The target is the UPF0225 protein E2I14_16750, or possibly one domain of it: MAKSNQALDCPCGTGKKFEQCCGVYLSGQELAPNALALMRSRYTAYVMEDQAYLQKTWHASTRPAVQLDQQESCKWLGLTIVAQQQDAQHGTVEFIAKYKVNGRAQRLHEKSNFVLEDGAWLYVDGVFPDQ

The starting binder is a nanobody (VHH): DVQLVESGGGLVQPGGSLRLSCAASGRTSSINAMGWFRQAPGKEREFVVAISRSGSTYDAVSLEGRFTISRDNAKNTVYLQINSLRPEDTAVYYCASSSLPLFLLASGRYPLDYWGQGTLVTVSS

The two are predicted to dock like this:
Amino acid sequence: MAKSNQALDCPCGTGKKFEQCCGVYLSGQELAPNALALMRSRYTAYVMEDQAYLQKTWHASTRPAVQLDQQESCKWLGLTIVAQQQDAQHGTVEFIAKYKVNGRAQRLHEKSNFVLEDGAWLYVDGVFPDQ
Amino acid sequence: DVQLVESGGGLVQPGGSLRLSCAASGRTSSINAMGWFRQAPGKEREFVVAISRSGSTYDAVSLEGRFTISRDNAKNTVYLQINSLRPEDTAVYYCASSSLPLFLLASGRYPLDYWGQGTLVTVSS
Repeated sequence: MAKSNQALDCPCGTGKKFEQCCGVYLSGQELAPNALALMRSRYTAYVMEDQAYLQKTWHASTRPAVQLDQQESCKWLGLTIVAQQQDAQHGTVEFIAKYKVNGRAQRLHEKSNFVLEDGAWLYVDGVFPDQ
Repeated sequence: DVQLVESGGGLVQPGGSLRLSCAASGRTSSINAMGWFRQAPGKEREFVVAISRSGSTYDAVSLEGRFTISRDNAKNTVYLQINSLRPEDTAVYYCASSSLPLFLLASGRYPLDYWGQGTLVTVSS
């Protein structure tokens, strides 16, 4: 139900509507043009529970080899971009994602690594500056 | 702080079954995910299975469904049922917990908040 409402602000926090922001990437209409756009679209995919998009944009060398029986529910509360850097084939995005699970607000602070391969940006891995 | 105490390890025959328990104490209200990892001699620690407070589970595909996790939130305890034991399952089994969503933990890339001391499972060869 909520996934079909295309009039909402994009969860990634750009201030644009979903259809004019991450929706273009999640639908497959376009590929994310840079690491920041990919990172924002992957955050939106977590919000929208779009597992196919997350798998497709995860570099094969680091993609988890696990089986999900049920999608765990959490409420995403927002995304803040702390820093970003990119050259022609590599990028990093440092972000804070706030979420709520089991009634408790939490934050995920990650500096994520991305690569461009065969015309597509892919998430590789990350480090956690707060840890 | 959270303290995790494993129990139930021991010596078993191939083809047998074993049930491990992990009891959490302390600030348990902060726990979302609990799970099991194992470390065989001379090998790196590997993910086995995890469960969220809501009951969602993630299993390592390589274990072919022989490992089943369950959770009793009232007792702050998780259980690992291991069936069809093989010599290669010999390892120290560690319980771990985190406040993170389960899907982030299943990648093995995110640090866990708390770890138990481990319980040894030996499958005779």

The site of interest on the target includes Tyr46 in a helix, strand residues such as Trp76, Tyr99 and Leu108, and loop residues such as Trp58, Val66, Glu72, Asn102 and Phe128. Numbering runs sequentially along each chain, not by an antibody scheme. All structures and binding outcomes here are computed predictions, not measurements. Each variant carries one replacement in the binder and is compared with the current lead, which at first is the starting design.

Ser29Ala removes a hydroxyl from CDR1 of the starting design, which has no reliable docked position from which to read contacts. Which word fits this variant's predicted binding: stronger or weaker? Stronger, and it becomes the current lead. The binder now settles on the target, with Ala29 grazing the target's Arg104. So light a contact hardly explains the gain, and alanine may instead favor a useful loop shape.

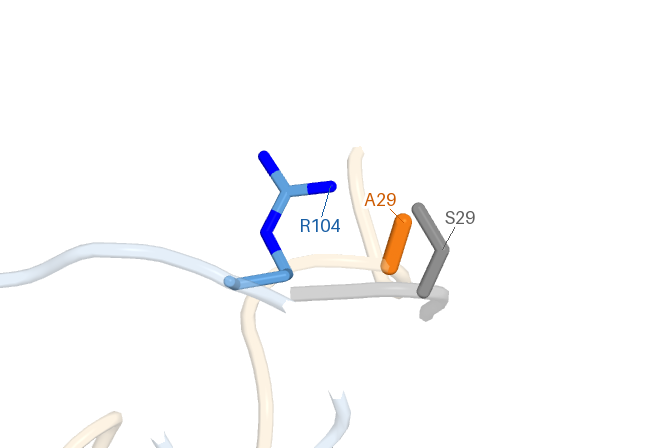
Ser29Ala beside the target's Arg104, with the old side chain gray, the new one orange and target residues blue. In every panel, a dashed line is a polar contact in that particular model; the text goes by what most predictions agree on, which may be fewer bonds.

Ser30Pro alters the next CDR1 residue, which brushes the target's Arg104 and Gln106. Does it leave the binder's predicted binding better or worse than the current lead's? Worse, so Ser30 stays. The variant has no dependable placement on the target. Proline restricts the backbone and lacks an amide hydrogen, which may disturb the shape of CDR1.

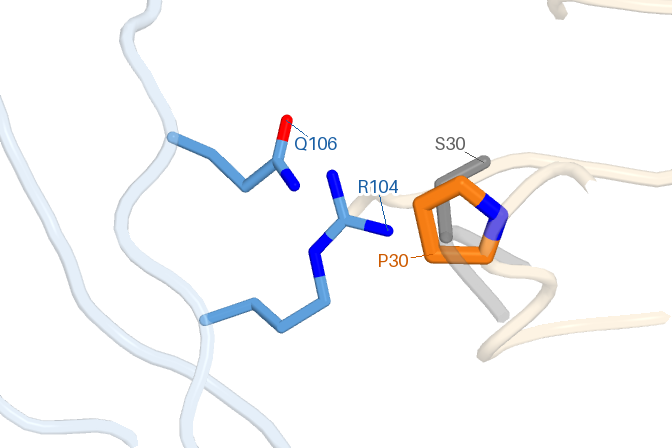
Ser30Pro with the target's Arg104 and Gln106.

Arg53Trp replaces a CDR2 arginine that rests against the target's Asn102. Does it affect how the binder is expected to bind? It seems to: predicted binding weakens, and Arg53 is kept. No clear docking emerges. A rigid, bulky indole is probably a poor substitute for a long, flexible, charged side chain at this polar spot.

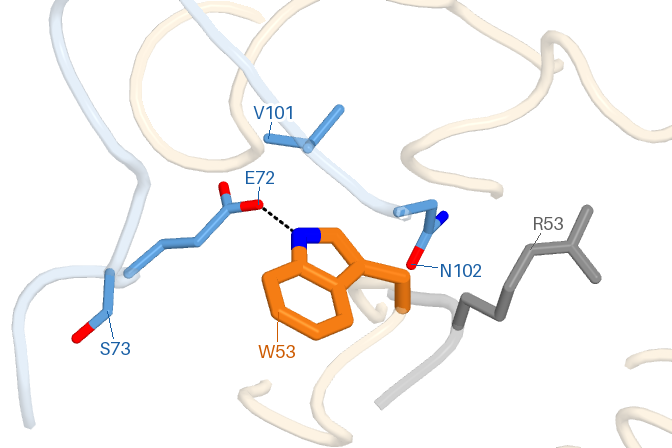
Arg53Trp with the target's Glu72, Ser73, Val101 and Asn102.

Asn32Leu changes a CDR1 residue that hydrogen-bonds to the target's Glu72 and Asn102 and leans on its Val101. Is this variant predicted to be a stronger or weaker binder than the current lead? Much weaker, and it is set aside. The binder loses its defined position. Leucine is close to asparagine in size, but its side chain cannot hydrogen-bond, so it likely leaves these polar target groups without a partner.

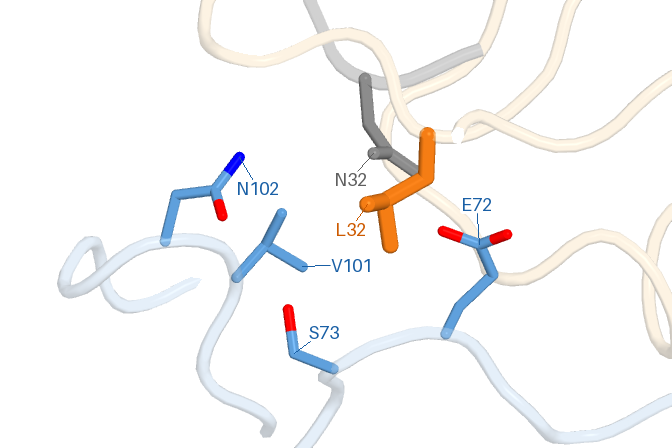
Asn32Leu with the target's Glu72, Ser73, Val101 and Asn102.

Tyr110Met replaces a CDR3 tyrosine that lies against the target's Leu108 and Phe128 and hydrogen-bonds to its Glu110. Would the binder be expected to bind any differently? Yes, far more weakly, so the tyrosine remains. The modelled complex becomes uncertain. Methionine is hydrophobic, but it offers neither a flat ring nor a hydroxyl, and either loss could matter.

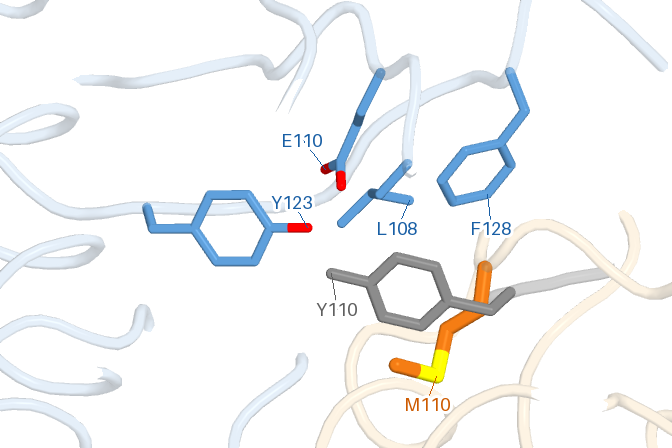
Tyr110Met with the target's Leu108, Glu110, Tyr123 and Phe128.

Ser107Gly strips the side chain from a CDR3 residue that touches the target's Trp58. Is predicted binding stronger or weaker? Far weaker, and Ser107 is retained. The variant finds no trustworthy fit. Glycine gives up the contact with the tryptophan and frees the backbone, so CDR3 may hold its binding shape less well.

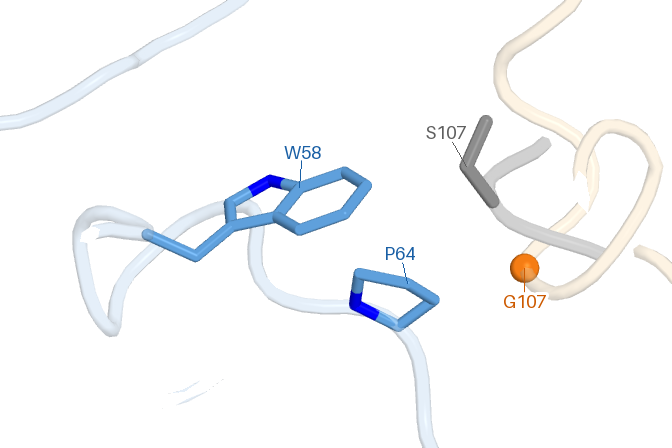
Ser107Gly with the target's Trp58 and Pro64.

Ser99Pro alters a CDR3 serine that sits against the target's Gln106. Does the modelled binder hold the target better or worse? Neither; binding looks about equal, and the current lead stands. Pro99 keeps the contact with Gln106. The backbone here apparently accommodates proline, and the serine hydroxyl seems dispensable at this stage.

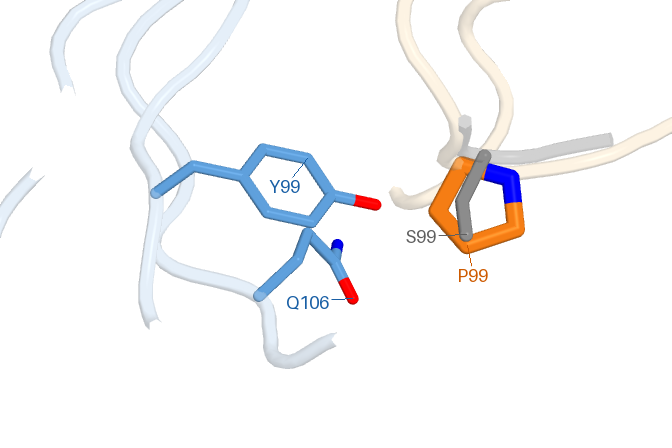
Ser99Pro with the target's Tyr99 and Gln106.

Pro111Glu puts a negative charge in place of a CDR3 proline that contacts the target's Phe128 and Gln131. Does this affect predicted binding? It doesn't appear to, and Pro111 stays. Glu111 meets Gln131 but no longer Phe128. Elsewhere, the binder's Phe47 reaches the target's Val66, Ser56 reaches Glu72, and Asp59 forms a backbone-to-backbone hydrogen bond with Gln67. Meanwhile the binder's Asn32, Tyr58 and Ser99 stop touching the target's Val101, Gln67 and Gln106, respectively. These gains and losses may roughly cancel.

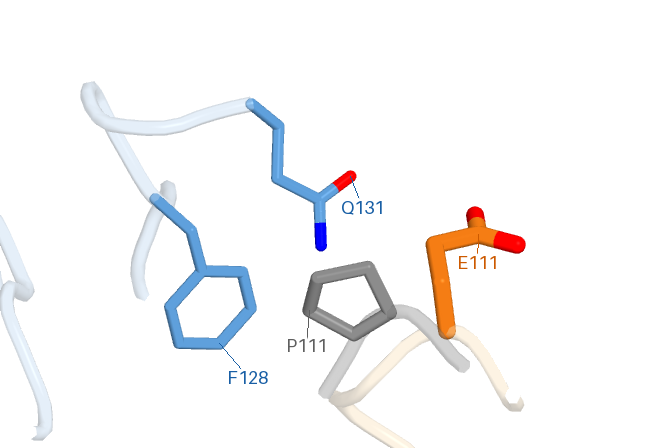
Pro111Glu with the target's Phe128 and Gln131.

Tyr110Val returns to the binder tyrosine that touches the target's Leu108 and Phe128 and hydrogen-bonds to its Glu110. Is this variant a stronger or weaker binder in the prediction? Far weaker, so Tyr110 is again kept. No convincing arrangement of the complex appears. With short, branched valine faring like long, flexible methionine, hydrophobicity alone seems insufficient, although neither variant separates the ring's role from the hydroxyl's.

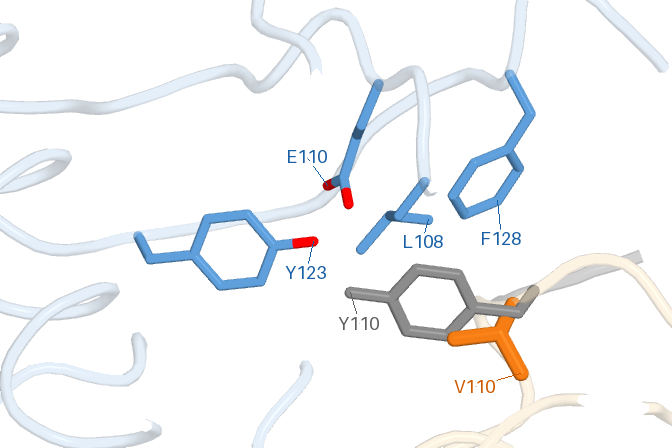
Tyr110Val with the target's Leu108, Glu110, Tyr123 and Phe128.

Leu104Phe enlarges a CDR3 residue that nestles against the target's Tyr46 and Trp76. Would predicted binding differ from the current lead's? Yes, it is far stronger, and this variant becomes the current lead, carrying Ala29 and Phe104. The phenylalanine meets the same aromatic partners, and its broad ring plausibly fills the space beside them better.

The binder also shifts on the target. In CDR2, Ser52 and Ser54 gain hydrogen bonds to the target's Glu72, and Ser56 to its Asp69. The binder's Asn32 gives up its hydrogen bonds to Glu72 and Asn102, and Tyr58 leaves Gln67. The benefit may therefore come partly from this new seating.

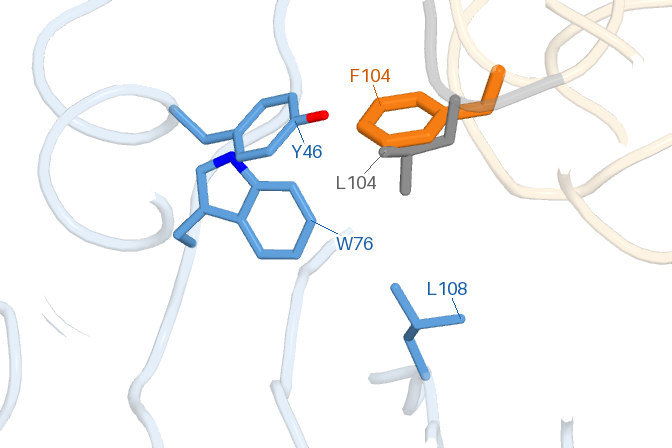
Leu104Phe with the target's Tyr46, Trp76 and Leu108.

Arg53Ser shortens the CDR2 arginine, which now only skims the target's Asn102. Stronger or weaker: which describes the computed binding? Much weaker, so Arg53 remains. Ser53 does hydrogen-bond to Asn102, as does the backbone of the binder's Ile31, while Asn32 regains the target's Glu72 and Phe47 touches its Val66. However, the binder's Ser52, Ser54 and Ser56 lose their hydrogen bonds to Glu72 and Asp69. Since tryptophan also fares worse, arginine's reach or positive charge may help position CDR2 near this acidic loop. A new hydrogen bond at the replaced residue need not mean a better interface.

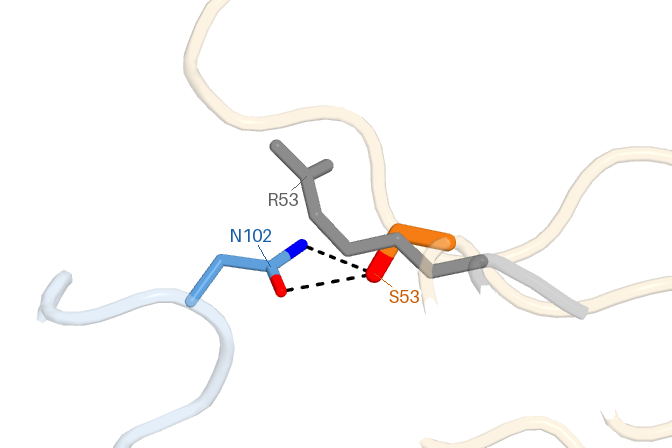
Arg53Ser with the target's Asn102.

Phe103Gln replaces a CDR3 ring surrounded by the target's Tyr46, Trp58, Pro64, Val66, Gln67 and Leu68. Is the binder predicted to bind better or worse? Far worse, and Phe103 is kept. Gln103 abandons those contacts and hydrogen-bonds to the backbone of the target's Glu72. The binder moves, so that its Asn32 bonds to Glu72 and Asn102 and its Tyr58 touches Gln70, while the CDR2 serines lose their bonds to Glu72 and Asp69. A polar amide probably cannot stand in for a ring anchored in this largely hydrophobic pocket.

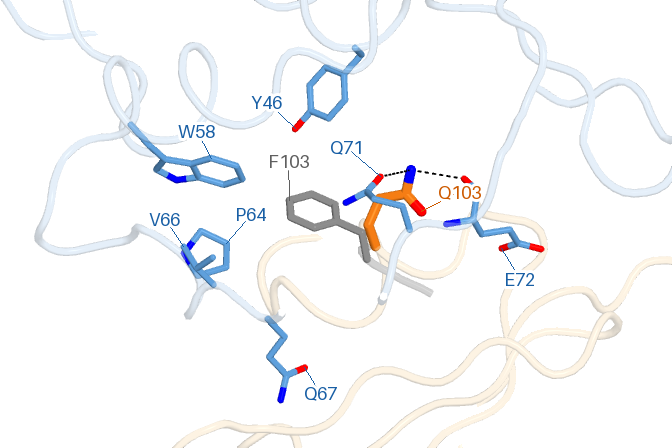
Phe103Gln with the target's Tyr46, Trp58, Pro64, Val66, Gln67, Gln71 and Glu72.

Leu112Ala trims a CDR3 residue that has no consistent contact with the target. Does it affect the modelled binding? It seems to: binding improves, and Ala112 joins Ala29 and Phe104 in the current lead. The alanine makes only glancing contact with the target's Gln131, but the binder's Arg109 now lies against the target's Trp58. The effect is probably indirect, with a smaller side chain letting CDR3 settle more favorably.

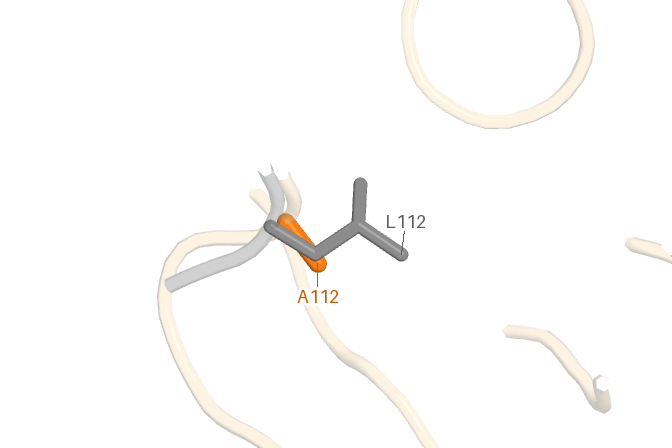
Leu112Ala, with no target residue near enough to be drawn.

Pro101Ser changes a CDR3 proline that fits against the target's Glu72, Ser73 and Cys74. Is this variant expected to be a stronger or weaker binder than the current lead? Far weaker, so Pro101 stays. Its placement on the target is no longer clear. Proline likely supplies both a snug nonpolar surface and a rigid backbone just ahead of the binder's Phe103 and Phe104, and serine provides neither.

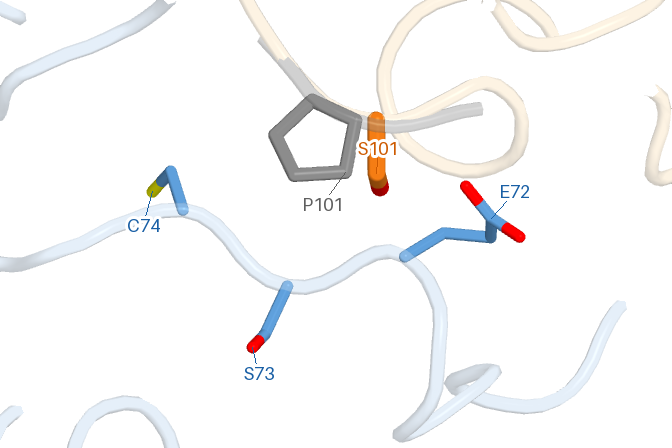
Pro101Ser, laid onto the earlier design's pose, with the target's Glu72, Ser73 and Cys74.

Tyr58Gln replaces a CDR2 tyrosine that rests on the target's Val66 and hydrogen-bonds to its backbone. Would the binder be predicted to bind any differently? No, essentially no differently, and the current lead keeps Tyr58. Gln58 only just reaches Val66, and the hydrogen bond is gone. The tyrosine's contacts therefore seem to contribute little.

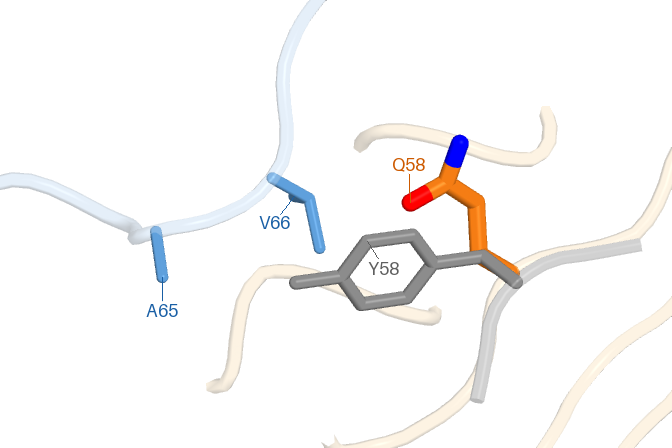
Tyr58Gln with the target's Ala65 and Val66.

The best design overall combines Ser29Ala, Leu104Phe and Leu112Ala. It has a confidently modelled interface and is predicted to bind far better than the starting design.

Its sequence is: DVQLVESGGGLVQPGGSLRLSCAASGRTASINAMGWFRQAPGKEREFVVAISRSGSTYDAVSLEGRFTISRDNAKNTVYLQINSLRPEDTAVYYCASSSLPLFFLASGRYPADYWGQGTLVTVSS

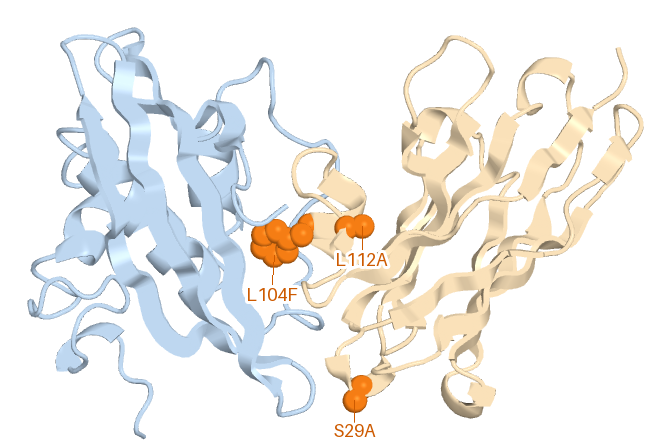
The whole final complex, with the target pale blue, the binder pale orange and the side chains that differ from the start as orange spheres.

Against this target, the predictions favor an interface carried mainly by aromatic residues in CDR3. The binder's Phe103 occupies the pocket lined by the target's Tyr46, Trp58, Val66 and Leu68, Phe104 meets Tyr46 and Trp76, and Tyr110 covers Leu108 and Phe128. Around these rings, the binder does best with a rigid proline at 101, serine rather than glycine at 107, and small alanines at 29 and 112.

The polar part of the site favors hydrogen-bonding side chains. In the final model, the binder's Ser52, Ser54 and Ser56 bond to the target's Glu72, and Arg53 to its Asn102. The serines are never replaced, so their importance is inferred from contacts alone. Binder positions 58, 99 and 111 each tolerate the replacement tried, without a predicted gain.

The predictions argue against a polar residue at binder position 103, aliphatic side chains at 110, added flexibility at 101 or 107, proline at 30, leucine at 32, and trading Arg53 for tryptophan or serine.